Substitutions in an antibody Fv modelled against a ParB/Sulfiredoxin domain-containing protein

The target is a ParB/Sulfiredoxin domain-containing protein from Chryseobacterium: MKKTSSIFKKNPEKHDYPAAKDYLELIYDEQKTAGIIKKLTEATTIYKKCKDVFRASELPLLPRENKYVQEDLQKIKKEIKISPILLVRGNNKLIIADGYHRMCASYHLNEDLELPCRLV

The starting Fv, with heavy (HC) and light (LC) chains each numbered sequentially, is: VH: QVQLQQPGAELVKPGASVKLSCKASGYTSEYYYMNWVKQRPGQGLEWIGNIDPYTGRINYNEKFKRKATLTVDTSSSTAYMQLSSLTSDDSAVYYCVRSPIGAPGKIYWGQGTLVTVSA VL: DIVMTQAAPSVSVTPGESVSISCRSSKSLLDSDGFNYLYWFLQRPGQSPQLLIYRASNRASGVPDRFSGSGSGTAFTLRISRVEAEDVGVYYCLQDLQDPDTFGAGTKLELK

Computed backbone of the complex, before any changes:
């Protein structure tokens, strides 16, 4: 059998953090967002079930035909690894700070998939 | 749940080839490795190699690289392993083993095909 | 190749008692992601192997909680409490950290 974690990079990419920051600043002020980003960069990567992340975030599964989901599916087909998911505990539900389309792409390939995540 | 259907037995002559099949049913995942494992009677387990039908990647144990050829027909959900230049050392049970990528607790084994190489 | 060693070819246990089965690897199975890439399988007489434990300590779906895995790095243990007749068979450890995947030689569990 083969090591089963092969579609994901071990660590987030450099550009994933500015994307997460831009999103989080719509929810929190600049100082709180900066603190969250710092914690995400320092967190260890852990694994969570993709279906549990959907349920906790209450976000829908985007269809395969979605343009950005398709882009991530093509990366996986070409064996280009995708980044881990950046997660933030919100007041009422889980916030996906970065990686929603990658999560959807991954679920379409394997509904039982475990996602590498950073969670703060 | 997932079932992997393999023929029960194959009787073949030395020097011939055989193509073993493994058909998956009851499963919707598209992203997995199909592995093949050899077990000689009363002996342990040897990994032969695997194939990822989504990417097309094939990985062989070097010991079997010139013995086994792995393929998959995704339209029929059937994986194949061809064994060439058969000798008595190839007499064994051959299992297909489906390991969904990213779901390590969901590994499924076929029932195995007993290959007997006899003149 | 990573050599997997199960030092005991067999173990005997009285029904209802507990037993431990050991497995050692020639190289650490602990990857930088924090997981040990070590698996335990049971092959009952006349059957194909079935997964018991993945990543050293996680039970597969449907496996009773009397099966537990422990260990890290190069040394691993499968513990079976309250052994039942259906637990008879050969227990194999497997590493899938690096190709080729390699199995231990197996440990046969017998009832006294």
């Amino acid at each position: 059998m083969k090591k089963t974690s092969s579609i994901f990079k071990k660590n987030p990419e450099k550009h994933d953090y500015p994307a997460a920051k831009d999103y989080l600043e719509l929810i929190y002020d600049e100082q709180k967002t900066a603190g969250i980003i710092k914690k995400l960069t320092e967190a260890t990567t852990i694994y969570k079930k993709c279906k549990d992340v959907f349920r906790a975030s209450e976000l829908p599964l985007l269809p395969r035909e979605n343009k950005y989901v398709q882009e991530d599916l093509q990366k996986i087909k070409k064996e280009i690894k995708i980044s881990p998911i950046l997660l933030v505990r919100g007041n009422n539900k889980l916030i996906i700070a970065d990686g929603y389309h990658r999560m959807c792409a991954s679920y379409h390939l394997n509904e039982d998939l475990e996602l590498p995540c950073r969670l703060v | 749940q997932v079932q992997l259907q393999q023929p029960g037995a194959e009787l073949v002559k030395p020097g011939a080839s055989v193509k073993l099949s493994c058909k998956a049913s009851g499963y919707t995942s598209e992203y997995y490795y199909m592995n093949w494992v050899k077990q000689r009677p009363g002996q342990g387990l040897e990994w032969i190699g695997n194939i990822d039908p989504y990417t097309g990647r094939i990985n062989y144990n070097e010991k079997f690289k010139r013995k086994a050829t792995l393929t998959v027909d995704t339209s029929s959900s059937t994986a194949y392993m061809q064994l060439s230049s058969l000798t008595s050392d190839d007499s064994a049970v051959y299992y297909c083993v489906r390991s969904p990528i990213g779901a390590p607790g969901k590994i499924y084994w076929g029932q195995g095909t007993l290959v007997t190489v006899s003149a | 190749d990573i050599v997997m060693t199960q030092a005991a070819p067999s173990v005997s246990v009285t029904p209802g008692e507990s037993v431990s089965i050991s497995c050692r690897s020639s190289k650490s199975l602990l990857d930088s992601d924090g997981f040990n890439y070590l698996y335990w399988f049971l092959q009952r007489p006349g059957q194909s192997p079935q997964l018991l434990i993945y990543r050293a300590s996680n039970r597969a779906s449907g496996v009773p909680d009397r099966f537990s895995g422990s260990g890290s790095g190069t040394a691993f243990t499968l513990r079976i409490s309250r052994v039942e007749a259906e637990d008879v068979g050969v227990y194999y450890c497997l590493q899938d950290l690096q190709d080729p995947d390699t199995f231990g030689a197996g440990t046969k569990l017998e009832l006294k």

All structures and binding outcomes described here come from computation, not from experimental measurement.

The first variant changes HC Tyr33 to Phe in CDR-H1 and LC Asp33 to Glu in CDR-L1, and scores below the starting design, which remains the template. There, HC Tyr33 lies against target Lys2 and LC Asp33 grazes target Tyr47. The variant cannot be placed reliably on the target, so contacts do not show whether the missing hydroxyl or the longer acid is responsible.

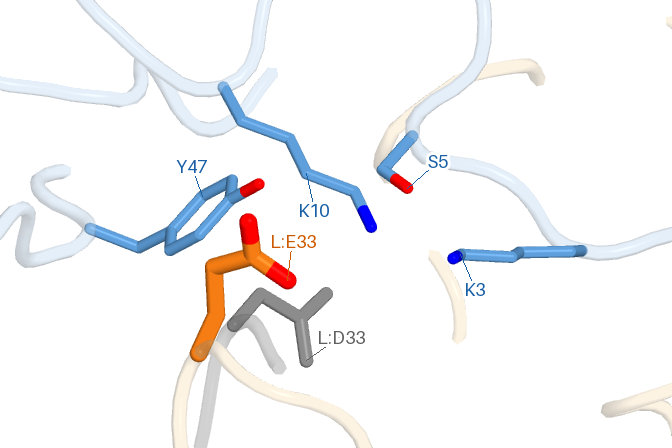
LC Asp33 to Glu, overlaid on the template's pose, with the old side chain gray, the new one orange and target Lys3, Ser5, Lys10 and Tyr47 blue. Throughout, dashed lines are the polar contacts of just the one model drawn; only those that persist from model to model count as bonds in the text.

Changing HC Tyr27 to Phe in CDR-H1 and HC Tyr54 to Phe in CDR-H2 gives a far better predicted binder, which becomes the template. Neither residue at HC 27 makes a stable target contact. HC Phe54 gives up the tyrosine's hydrogen bond to the backbone of target Leu73 but still rests against target Ile76, Lys77 and Leu109. HC Thr55 gains contact with target Lys77, while HC Ile101 loses a backbone hydrogen bond to target Asn110. This largely nonpolar helical patch may prefer a ring with no hydroxyl to desolvate, although neither substitution is tested alone.

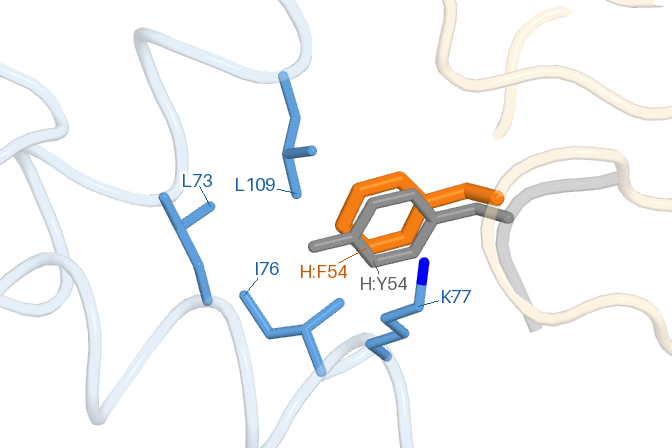
HC Tyr54 to Phe, with target Leu73, Ile76, Lys77 and Leu109.

With HC Ala103 to Phe in CDR-H3 and LC Asp31 to Trp in CDR-L1, the design scores far below the template. HC Phe103 keeps the alanine's contact with target Asp112 and also reaches target Lys49 and Glu114. LC Trp31 brushes target Ser5, where the aspartate had no steady partner. The added contacts do not explain the drop, though covering charged residues with a nonpolar ring could be costly.

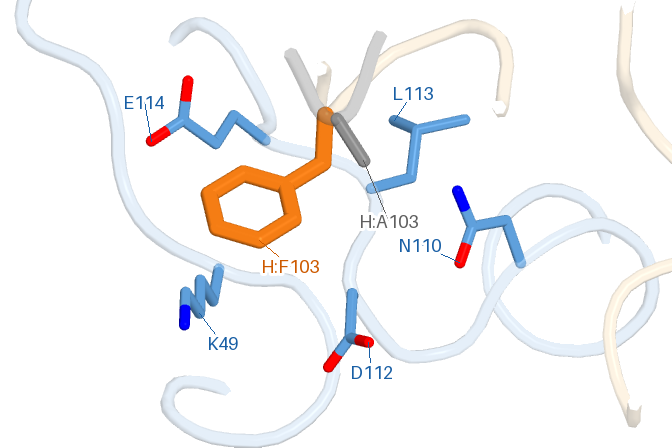
HC Ala103 to Phe, with target Lys49, Asp112 and Glu114.

A variant combining HC Ala103 to Glu with LC Phe35 to Asp in CDR-L1 is a much poorer predicted binder. Its pose is uncertain. Judging from the template, it would put a negative charge beside target Asp112 and remove the ring that lies against target Tyr47, and either could be unfavorable.

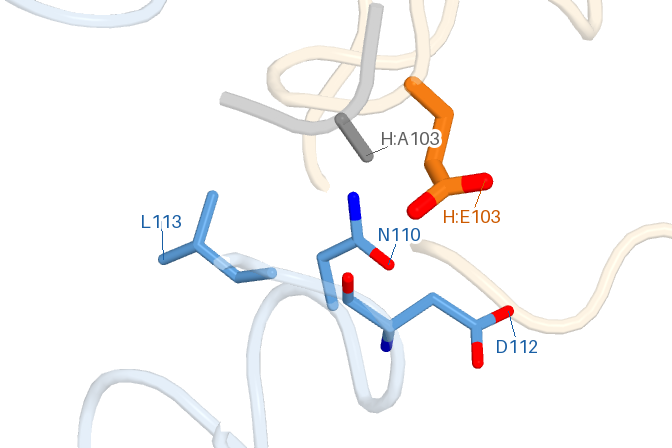
HC Ala103 to Glu, with target Asn110, Asp112 and Leu113.

The single substitution LC Asp33 to Asn scores above the template and is carried forward. The aspartate only skims target Tyr47, whereas the asparagine settles against it. The two side chains are nearly the same size, which suggests that a neutral amide is easier to accommodate beside this aromatic ring than a charged carboxylate.

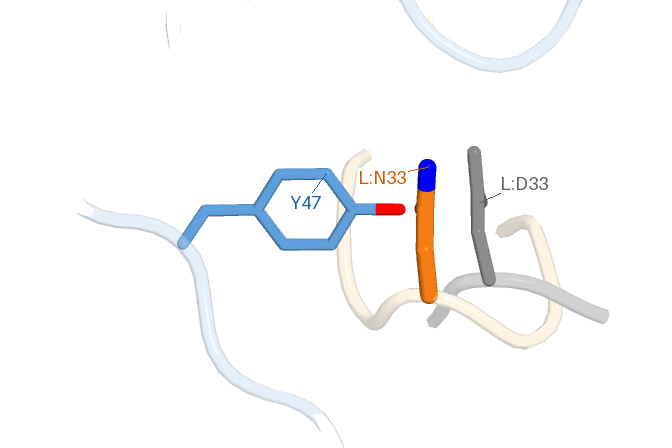
LC Asp33 to Asn, with target Tyr47.

Pairing HC Pro104 to Val in CDR-H3 with LC Asp101 to Leu in CDR-L3 yields a far poorer predicted binder. The original residues make only slight contact, with target Glu114 and Met1 respectively, and the variant has no dependable pose. The proline may help shape its loop, and the aspartate may complement the target's positively charged amino terminus.

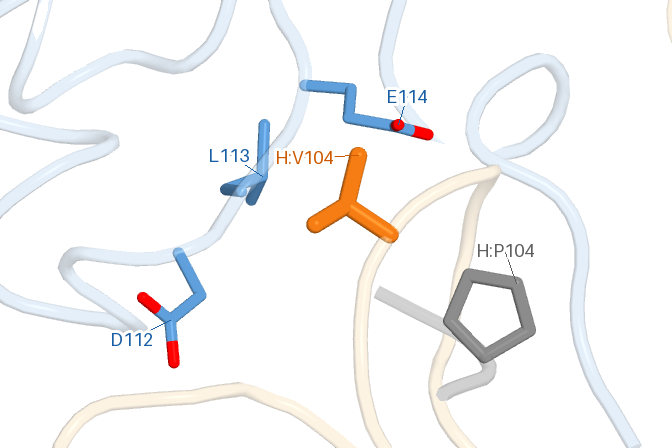
HC Pro104 to Val, overlaid on the template's pose, with target Asp112, Leu113 and Glu114.

HC Asn50 to Leu in CDR-H2, together with HC Gly102 to Leu in CDR-H3, scores far below the template. HC Leu50 exchanges a marginal contact with target Met1 for packing against target Lys2. HC Leu102 retains the backbone hydrogen bond with target Glu114 and adds contacts with target Ile7 and Leu113. However, HC Tyr31 loses target Leu113, and HC Phe54 loses a backbone hydrogen bond to target Lys77, so the added bulk may disturb an existing fit.

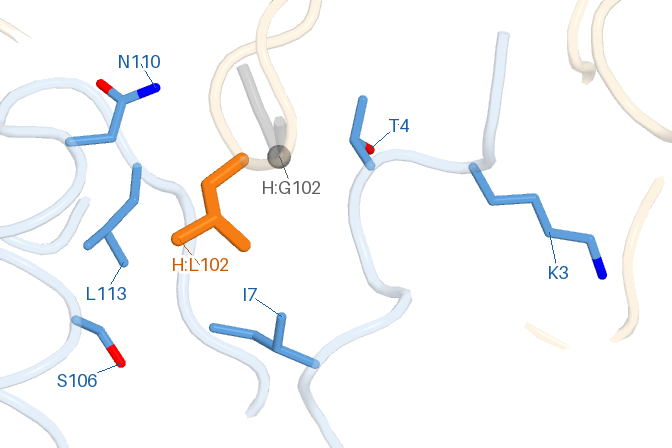
HC Gly102 to Leu, with target Ile7, Asn110 and Leu113.

The next variant carries HC Tyr31 to Met in CDR-H1 and HC Ile107 to Phe in CDR-H3, and is a much poorer predicted binder. HC Tyr31 spans target Ile7, Ile76, Leu109 and Leu113. Methionine keeps only target Ile7 and Leu109 from that cluster, adding a backbone hydrogen bond to the latter and contact with target Asn110. HC Phe107 loses the isoleucine's contact with target Met1, and the pose shifts. Poorer hydrophobic packing at either site could account for the result.

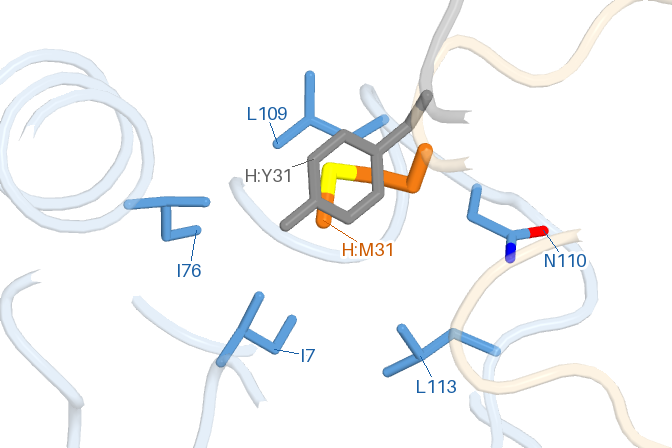
HC Tyr31 to Met, with target Ile7, Ile76, Leu109, Asn110 and Leu113.

In CDR-H1, HC Ser29 to Gly and HC Glu30 to Ser together score below the template. Glycine loses the serine's hydrogen bond to the backbone of target Leu109 and its contact with target Asn110. HC Ser30 bonds to target Leu109 through its own backbone, but the glutamate's salt bridge with target Arg64 is gone, as is the contact between HC Tyr31 and target Leu113. The new bond apparently does not offset these losses.

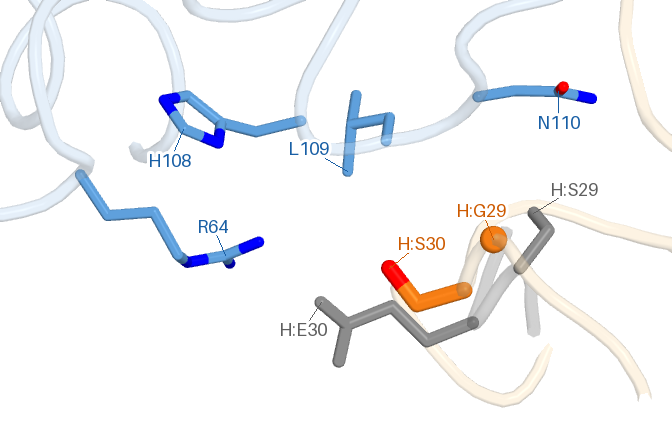
HC Ser29 to Gly and HC Glu30 to Ser, with target Arg64, His108, Leu109 and Asn110.

On its own, LC Phe35 to Tyr makes a far poorer predicted binder. The phenylalanine sits against target Tyr47, and with one added hydroxyl no reliable pose emerges. The site may lack room or a hydrogen-bonding partner for that group. A preference for a nonpolar ring would also fit the earlier variant carrying aspartate here.

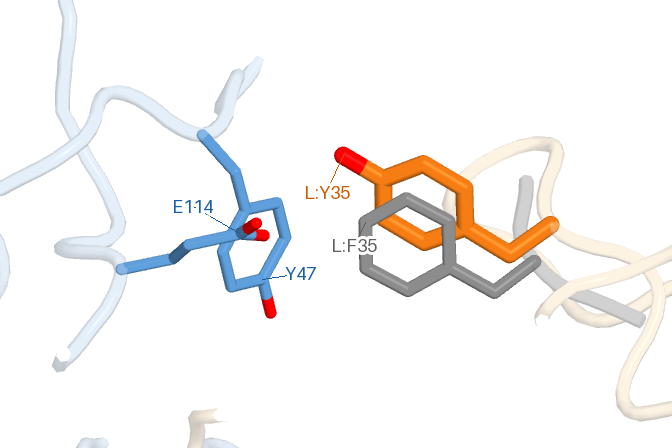
LC Phe35 to Tyr, with target Tyr47 and Glu114.

LC Leu97 to Glu in CDR-L3 scores about level with the template, which is retained. The leucine just reaches target Lys3, and the glutamate finds no lasting contact despite its complementary charge. LC Asn33 gains a hydrogen bond to target Tyr47, without an evident net benefit.

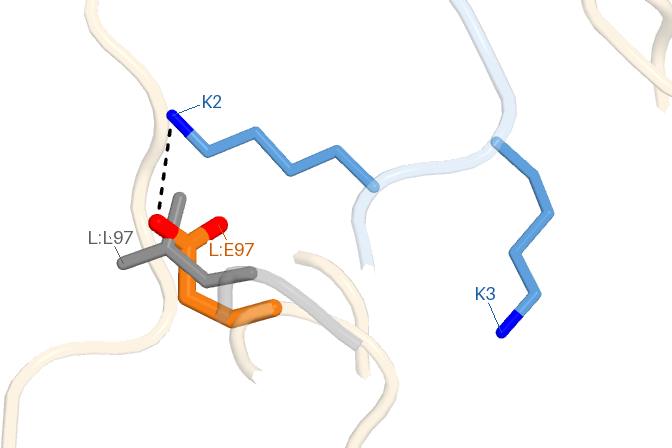
LC Leu97 to Glu, with target Lys2 and Lys3.

HC Ser99 to Thr in CDR-H3 leaves predicted binding essentially unchanged and is not adopted. Both residues lie against target Met1, so the extra methyl group appears to be tolerated while adding little.

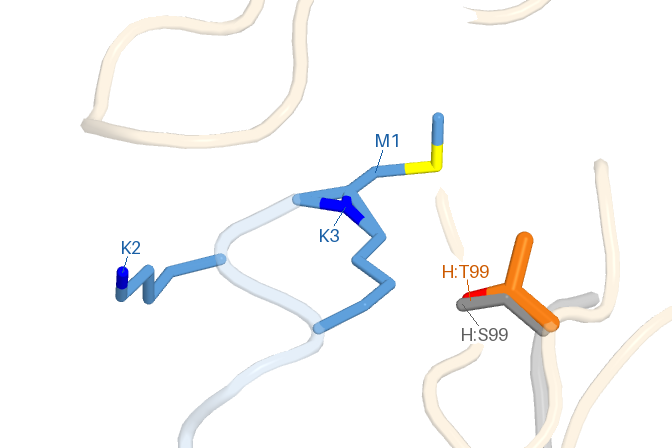
HC Ser99 to Thr, with target Met1, Lys2 and Lys3.

Combining HC Glu30 to Asp with HC Ile101 to Leu in CDR-H3 produces a variant that scores far below the template. The shorter acid loses the salt bridge with target Arg64 and merely brushes target Leu109, while either residue at HC 101 only grazes target Leu113. Contacts also lapse between HC Phe54 and target Lys77 (a backbone hydrogen bond), HC Arg57 and target Glu79 (packing), and LC Asn33 and target Tyr47. These conservative substitutions thus seem to unsettle other loops.

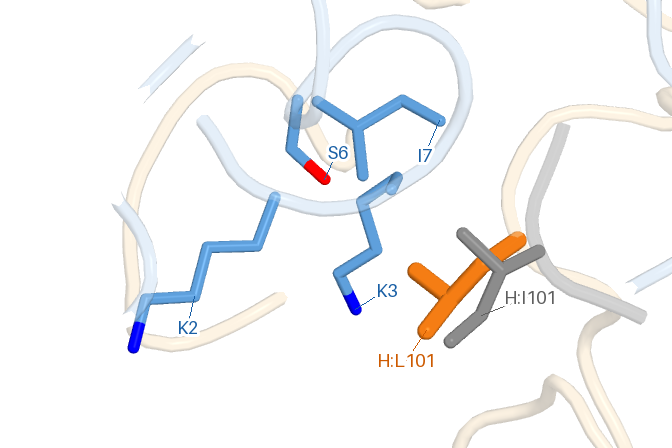
HC Ile101 to Leu, with target Lys2, Lys3, Ser6 and Ile7.

When HC Glu30 to Asp is paired with HC Thr55 to Trp in CDR-H2, the result is a much poorer predicted binder. No trustworthy pose is obtained. Tryptophan may be too large for the threonine's place against target Lys77 and Glu79, and aspartate may again fall short of target Arg64, but the two effects cannot be separated.

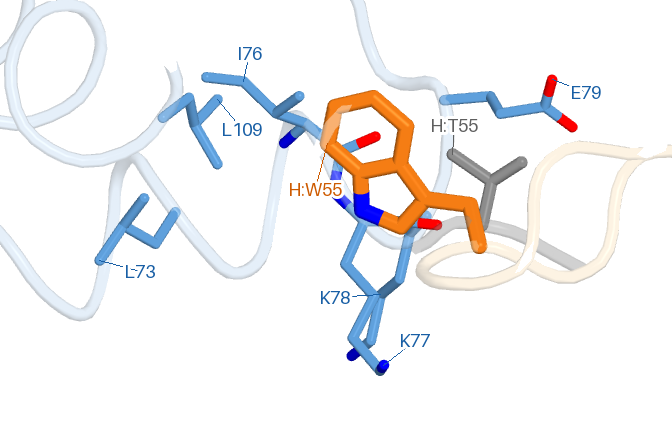
HC Thr55 to Trp, overlaid on the template's pose, with target Ile76, Lys77, Lys78 and Glu79.

HC Tyr33 to Ala with LC Leu97 to Glu scores above the template, and both substitutions are kept. Alanine gives up most of the tyrosine's contact with target Lys2. LC Glu97 now makes a backbone hydrogen bond to target Lys3, which the leucine scarcely reached, and LC Asn33 again bonds to target Tyr47. Because LC Glu97 alone is neutral, the gain points to HC Ala33 or to the pair acting together. Removing the ring may give the target's amino-terminal segment room to settle.

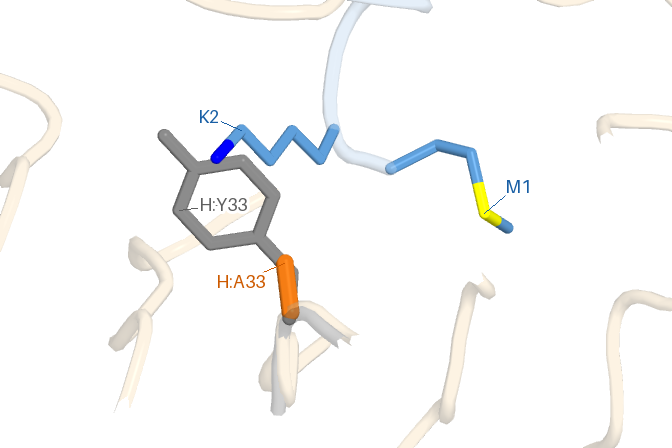
HC Tyr33 to Ala, with target Met1 and Lys2.

A variant with HC Ala103 to Gly and, in CDR-L1, LC Tyr37 to Trp scores far below the template. Glycine loses target Asp112 and only skims target Lys2, while tryptophan meets target Lys3 where the tyrosine had no stable contact. HC Glu30 regains its salt bridge with target Arg64, but HC Ser29 loses target Asn110 and HC Tyr31 loses target Ile76 and Leu113. The lost packing plausibly outweighs the gains.

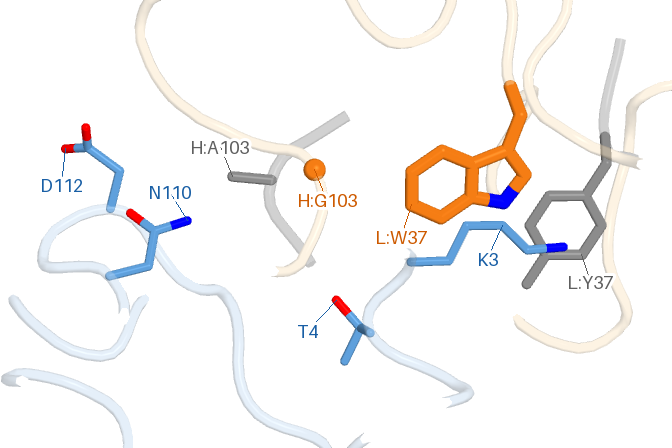
HC Ala103 to Gly and LC Tyr37 to Trp, with target Lys3, Thr4, Asn110 and Asp112.

Changing HC Phe54 to Ile and, in CDR-L3, LC Asp96 to Ser gives a far poorer predicted binder. Isoleucine keeps target Lys77 but no longer reaches target Ile76 or Leu109. LC Ser96 packs against target Met1 and bonds to its backbone, replacing slight contacts with the target's first three residues. Loss of the ring is the likelier cause, though it is not isolated.

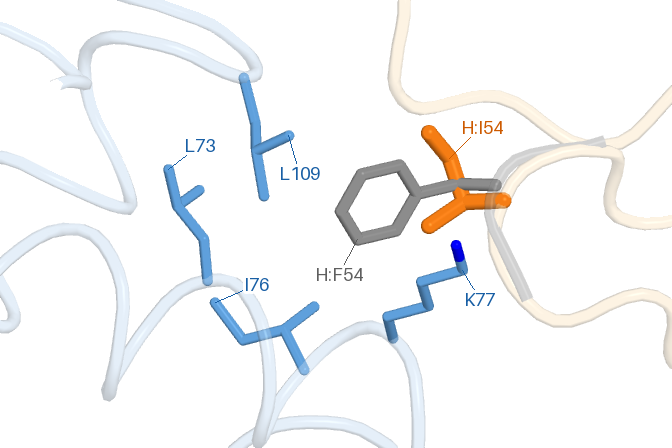
HC Phe54 to Ile, with target Leu73, Ile76, Lys77 and Leu109.

The best design carries HC Tyr27 to Phe, HC Tyr33 to Ala, HC Tyr54 to Phe, LC Asp33 to Asn and LC Leu97 to Glu. It is a far better predicted binder than the starting Fv, and its interface is modelled with confidence. Its sequence is: VH: QVQLQQPGAELVKPGASVKLSCKASGFTSEYYAMNWVKQRPGQGLEWIGNIDPFTGRINYNEKFKRKATLTVDTSSSTAYMQLSSLTSDDSAVYYCVRSPIGAPGKIYWGQGTLVTVSA VL: DIVMTQAAPSVSVTPGESVSISCRSSKSLLDSNGFNYLYWFLQRPGQSPQLLIYRASNRASGVPDRFSGSGSGTAFTLRISRVEAEDVGVYYCLQDEQDPDTFGAGTKLELK

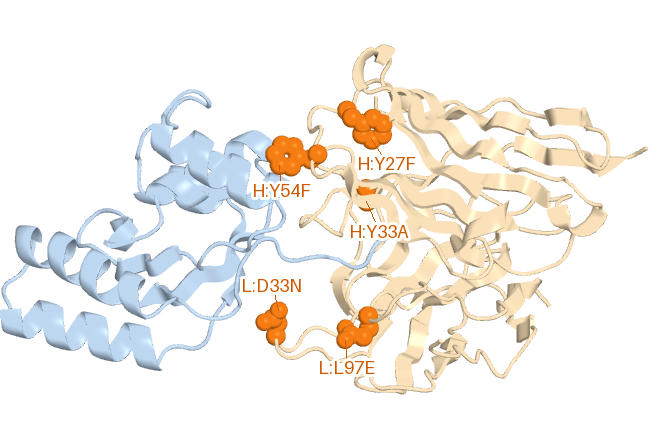
The whole final complex, with the target pale blue, the binder pale orange and the side chains that differ from the start as orange spheres.

The predictions favor aromatic rings on the target's nonpolar surfaces: HC Tyr31 across target Ile7, Ile76, Leu109 and Leu113, HC Phe54 against target Ile76, Lys77 and Leu109, and LC Phe35 with a neutral LC Asn33 beside target Tyr47. They also favor a pocket for target Met1, lined by HC Asn35, Ser99 and Ile107 and LC Phe41 and Leu94, with LC Asp101 bonding to its backbone. Next to it, a small residue at HC 33 appears to suit target Lys2, which pairs with HC Asp52.

Around these sites, the favored design matches charges, with HC Arg57 at target Glu79, HC Lys106 at target Asp112 and LC Arg55 at target Glu114, while HC Ser29 and Gly102 bond to the target backbone. The clearest thing to avoid is a polar group at LC 35. On the evidence of paired substitutions only, the predictions also disfavor losing the rings at HC 31 and 54, adding bulk at HC 55 or 102, shortening HC Glu30, and replacing HC Ala103 with a larger, acidic or smaller residue.